User: The target is an ArnR1-like winged helix-turn-helix domain-containing protein from a Candidatus Bathyarchaeota archaeon: MNSLRRQVRSRLSIIRDVLKCVKDEGKAPITRIMYGSRIPYDRLEPLLNELISKNILKRIENNGRKYYIITEKGNKLLNEIERFKNVLEKLGLEI

The starting minibinder is: EPFLTPAQEEAFIRLVRRLQRRYRGRPGLVLAFVRIVAEKMLEFLLEHVDEDPAPVRDAFLDALARLAESRRVKDPDLKRILREFVREMRRQ

Where do they meet?

Reply: Binder helices 2 and 4 cover a hydrophobic target surface that includes L12, I15, L77, F84, V87, L88, L91 and L93. Nearby lie the target's charged K54, K73, K76, E80 and R83. All structures and outcomes here are model predictions, untested by experiment.

User: In binder helix 2, R35 touches target S10 and I95, and L46 touches target K54. What does R35A/L46I do?

Reply: It is predicted to be deleterious. I46 adds contacts with target I56 and L77, but A35 only grazes I95. Losing arginine's reach may outweigh the gain, though either change could be responsible.

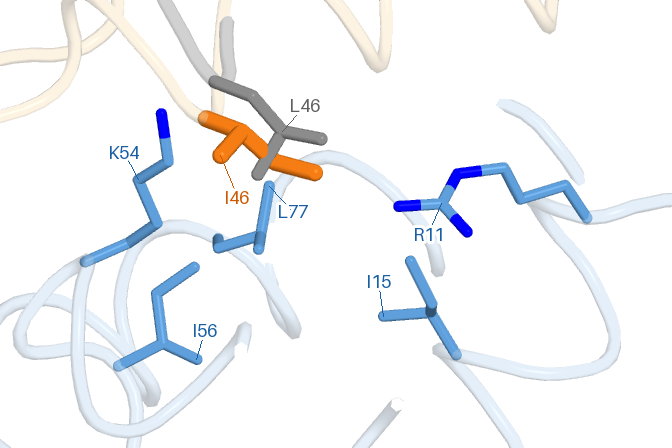
L46I near target K54, I56 and L77, with old side chains gray, new ones orange and target residues blue. Each close-up shows one of several predicted models, with close polar atoms joined by dashes; a bond that most other predictions lack is treated as absent in the text.

User: L42, also in helix 2, rests against target R11, L12 and I15. What about L42Y/L46V?

Reply: Computed binding goes down sharply, and the model finds no reliable placement for the binder. Tyrosine's bulk or valine's shorter reach may spoil the fit.

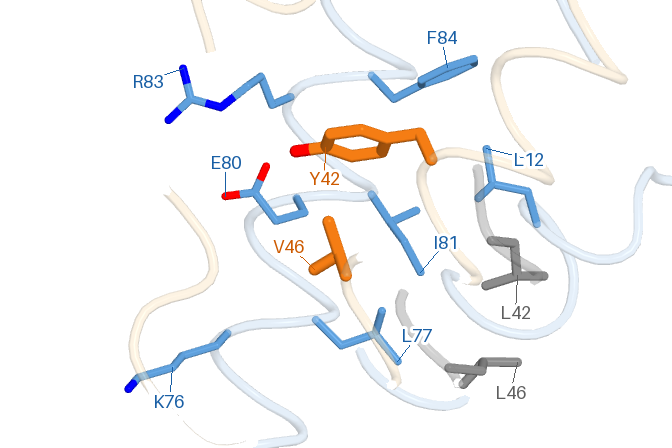
L42Y/L46V laid onto the earlier pose, with target L12, L77 and I81.

User: F85 in binder helix 4 covers target F84, V87, L88 and L91, while loop residue Q92 touches R83 and V87. And F85L/Q92M?

Reply: It is far less likely to bind, by the model, with no convincing pose. Leucine may fill less of this hydrophobic patch than the ring does, but Q92M could contribute.

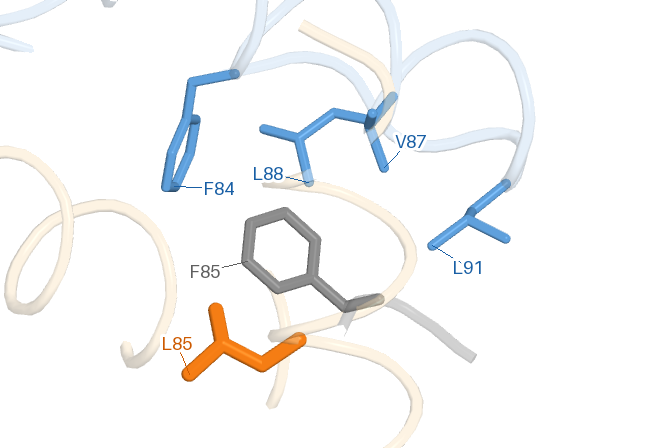
F85L laid onto the earlier pose, with target F84, V87, L88 and L91.

User: V34 in helix 2 meets target L88 and L93, and loop residue V49 meets I56. How does V34F/V49D fare?

Reply: It is predicted to bind more tightly and becomes the best design so far, so both changes carry forward. F34 keeps the same partners, D49 brushes target K73, and binder E47 gains a salt bridge to K54. Fuller hydrophobic packing or an acid near the target's lysines could explain it.

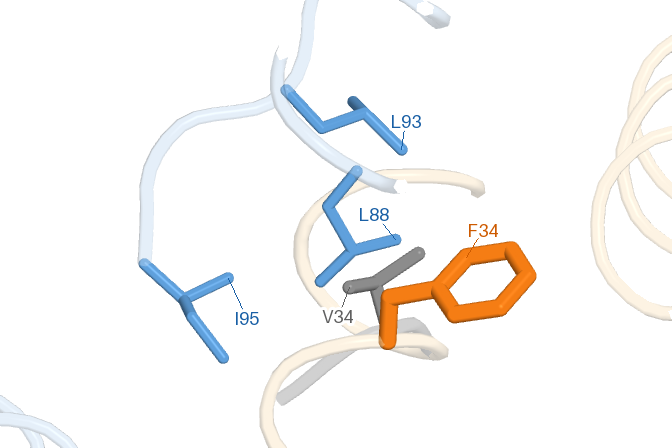
V34F beside target L88, L93 and I95.

User: Binder loop residues D50 and D52 now graze target K73 and K76, respectively. What happens with D50E/D52E?

Reply: It is predicted to be neutral and is not kept. The longer E52 forms a salt bridge with K76, while E50 still only grazes K73. Competition from water may make such a bridge worth little.

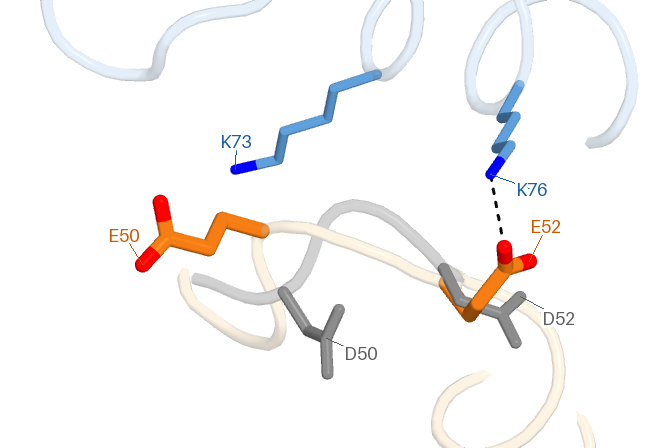
D50E/D52E with target K73 and K76.

User: Binder loop residue E51 touches target K73, and E88 in helix 4 touches V87. What about E51K/E88F?

Reply: Computed binding stays about level, so neither change is kept. Both new residues lack steady target contacts. The pose shifts, bringing binder P2, F3 and E9 onto the target, which perhaps offsets the losses.

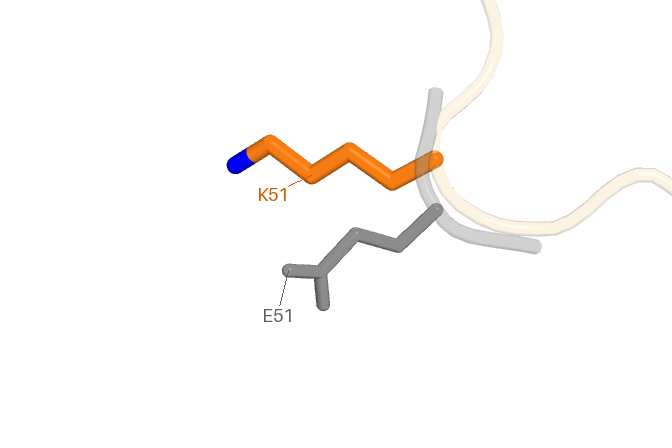
E51K, with the old binder laid onto the new pose and no target residue close enough to draw.

User: In the binder's loops, H48 makes a backbone hydrogen bond to target K73, and Q92 touches R83. What does H48Q/Q92K do?

Reply: It is expected to hurt badly, leaving no dependable pose. K92 might be repelled by R83, although the loss of histidine could also matter.

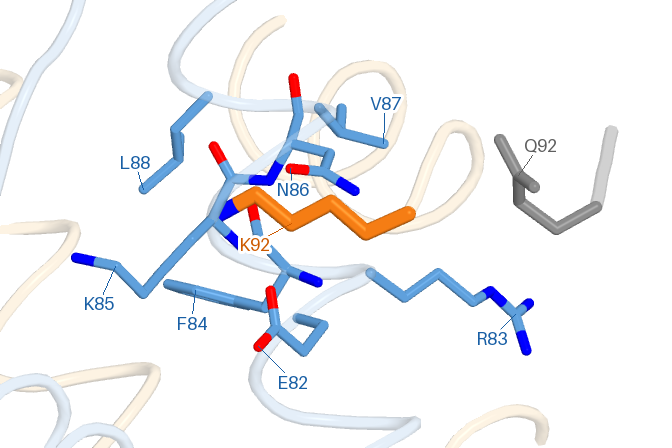
Q92K laid onto the earlier pose, with target R83 and V87.

User: In helix 2, V30 contacts target L93 and M41 contacts F84. And V30D/M41L?

Reply: The predicted effect is neutral, and the best design so far stands. Both new residues keep those partners. Leucine seems an adequate hydrophobic substitute for methionine, and position 30 may be exposed enough to accept a charge.

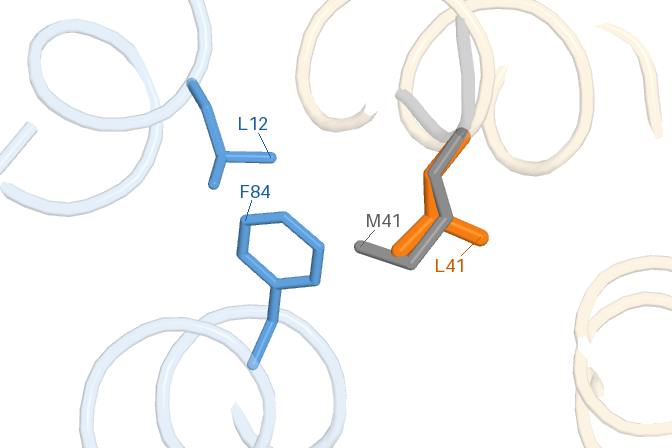
M41L beside target L12 and F84.

User: With M41 on target F84 and L46 on K54, how does M41Y/L46Y fare?

Reply: It is predicted to bind much more weakly. Neither tyrosine holds a steady contact, and binder L42 loses target I15. The rings are probably too bulky for this face of helix 2, at one position or both.

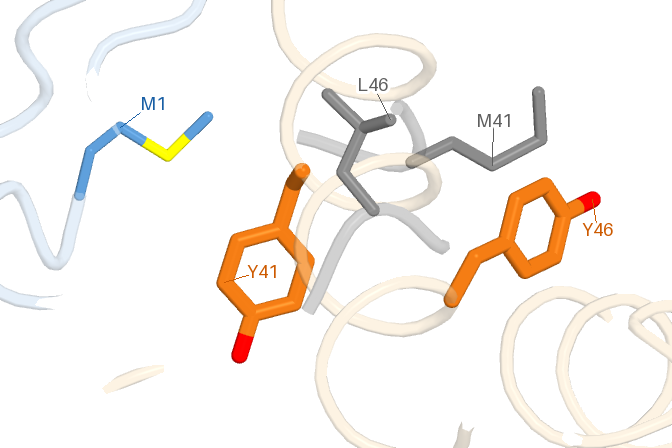
M41Y/L46Y, with the old binder laid onto the new pose and target M1 drawn.

User: R57 in binder helix 3 forms a salt bridge with target E80 and lies against R83, while L42 meets R11, L12 and I15. What about L42Y/R57Y?

Reply: Computed binding falls steeply. The pose shifts, and Y42 keeps leucine's partners while Y57 has no stable contact. The lost bridge may matter, but both designs containing L42Y fare poorly, so that change is also suspect.

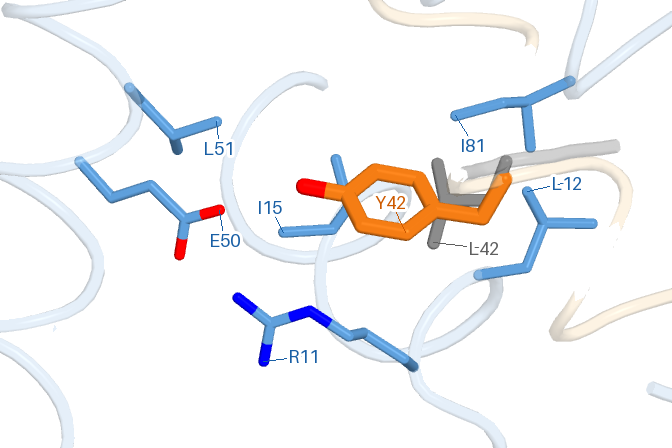
L42Y with target R11, L12 and I15.

User: L45 in helix 2 lies against target L77, and R57 pairs with E80. What does L45R/R57K do?

Reply: It is less likely to bind, by the model. In a shifted pose, R45 keeps L77 and takes over the bridge to E80, while K57 loses steady contact. A charge against hydrophobic L77 may be costly, or lysine may replace arginine poorly.

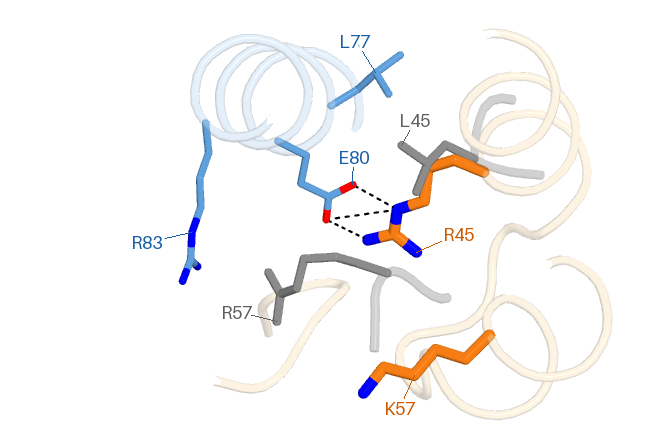
L45R/R57K with target L77, E80 and R83.

User: E47 in helix 2 has a salt bridge to target K54, and binder E88 touches V87. And E47A/E88L?

Reply: It is expected to make little difference and is set aside. A47 gives up the bridge, while L88 reaches target L91 as well as V87. The effects may cancel, or both may be small.

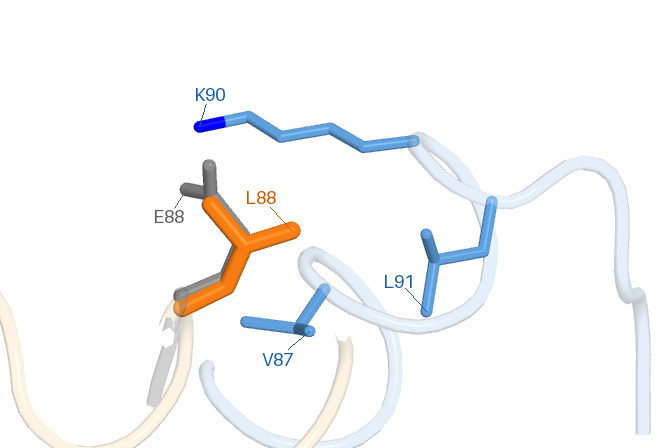
E88L with target V87, K90 and L91.

User: Binder F34 rests on target L88 and L93, and M41 on F84. What happens with F34I/M41L?

Reply: It is predicted to be beneficial, and both changes enter the best design so far. I34 adds target I95, and L41 stays on F84. The pose shifts, with the binder's N-terminus and helix 1 meeting target E80, R83 and V87, though similar shifts also occur in designs with no predicted gain. M41L is neutral alongside V30D, which hints that isoleucine's compact, branched shape helps, but F34I is not tried alone.

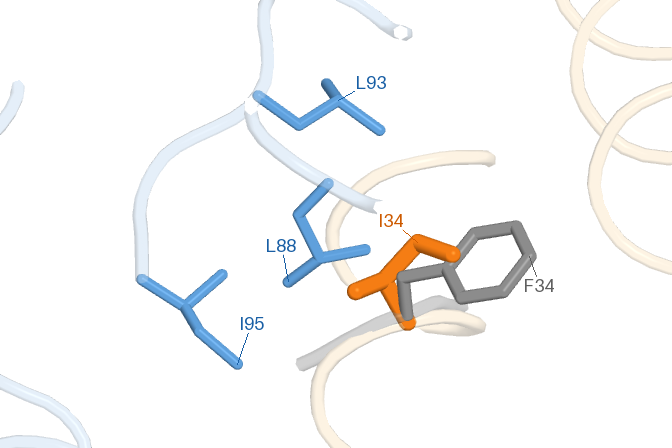
F34I with target L88, L93 and I95.

User: In this pose, R17 in binder helix 1 touches target L91, and D50 forms a salt bridge with K76. What about R17H/D50N?

Reply: Computed binding is essentially unchanged, so neither is adopted. H17 still meets L91, while N50 loses the bridge, suggesting that this charge pair is dispensable.

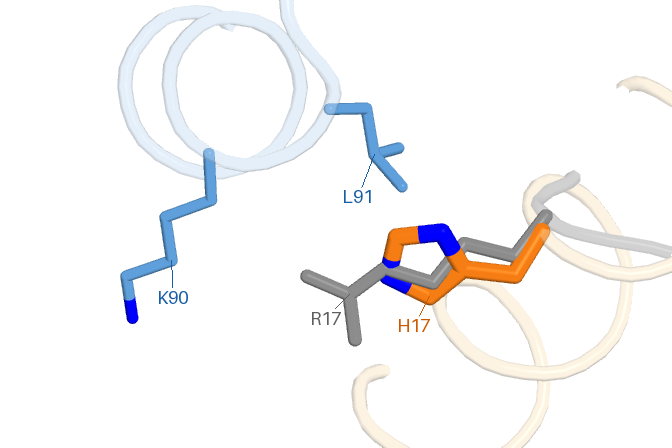
R17H beside target K90 and L91.

User: Q20 in helix 1 hydrogen-bonds to the backbone of target L91, and E39 in helix 2 grazes R11. And Q20R/E39D?

Reply: It is about as likely to bind, by the model, and is not kept. R20 preserves the hydrogen bond and adds target L93, while the shorter D39 has no steady contact. Either long hydrogen-bond donor seems to serve at position 20.

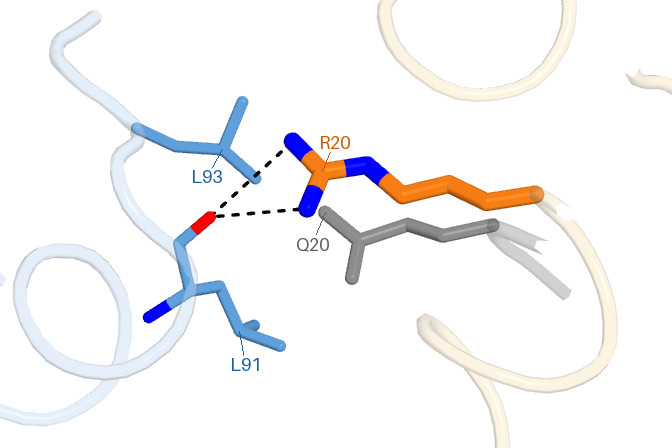
Q20R with target L91 and L93.

User: F12 in helix 1 covers target F84, V87 and L88, and H48 now only brushes K73. How does F12L/H48N fare?

Reply: It is predicted to be neutral, so the best design so far remains. L12 only skims F84 and V87, and N48 still brushes K73. The contacts do not explain why losing the ring's packing costs so little.

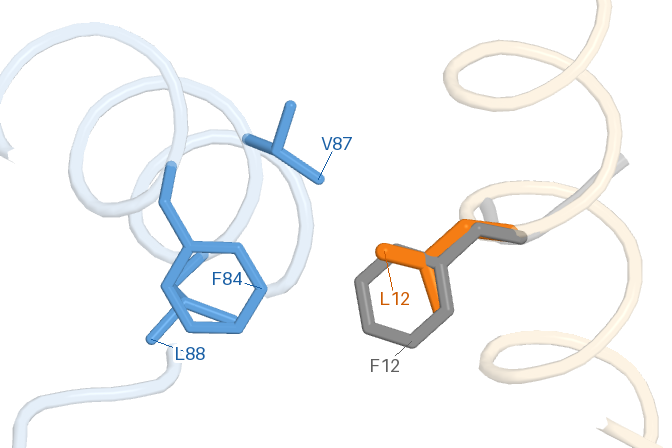
F12L with target F84, V87 and L88.

User: Which design is best overall?

Reply: The one carrying V34I/M41L/V49D, which has a confidently modelled interface and is far more likely to bind than the start, by the model: EPFLTPAQEEAFIRLVRRLQRRYRGRPGLVLAFIRIVAEKLLEFLLEHDDEDPAPVRDAFLDALARLAESRRVKDPDLKRILREFVREMRRQ

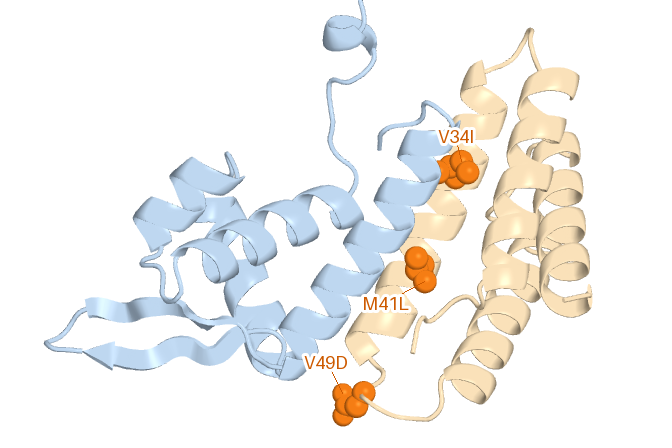
The final complex, with the target pale blue, the binder pale orange and side chains that differ from the start as orange spheres.

User: What does this target want from a binder?

Reply: The predictions favor a mostly aliphatic face on binder helix 2: I34 against target L88, L93 and I95; V37, A38 and L41 against F84; L42 against R11, L12 and I15; and L45 and L46 against L77 and K54. Helix 1 adds packing on target V87 and L91, with a hydrogen-bond donor at position 20. Acidic D49 pairs with target K73 in the final model, although adding or removing other salt bridges to the target's lysines brings little predicted change.

The predictions argue against tyrosine at binder positions 41, 42 and 46, and arginine at 45. They also favor keeping R35, R57, F85 and Q92, though the last three meet the target mainly in the earlier pose. Because every change comes paired with another, these preferences remain inferences.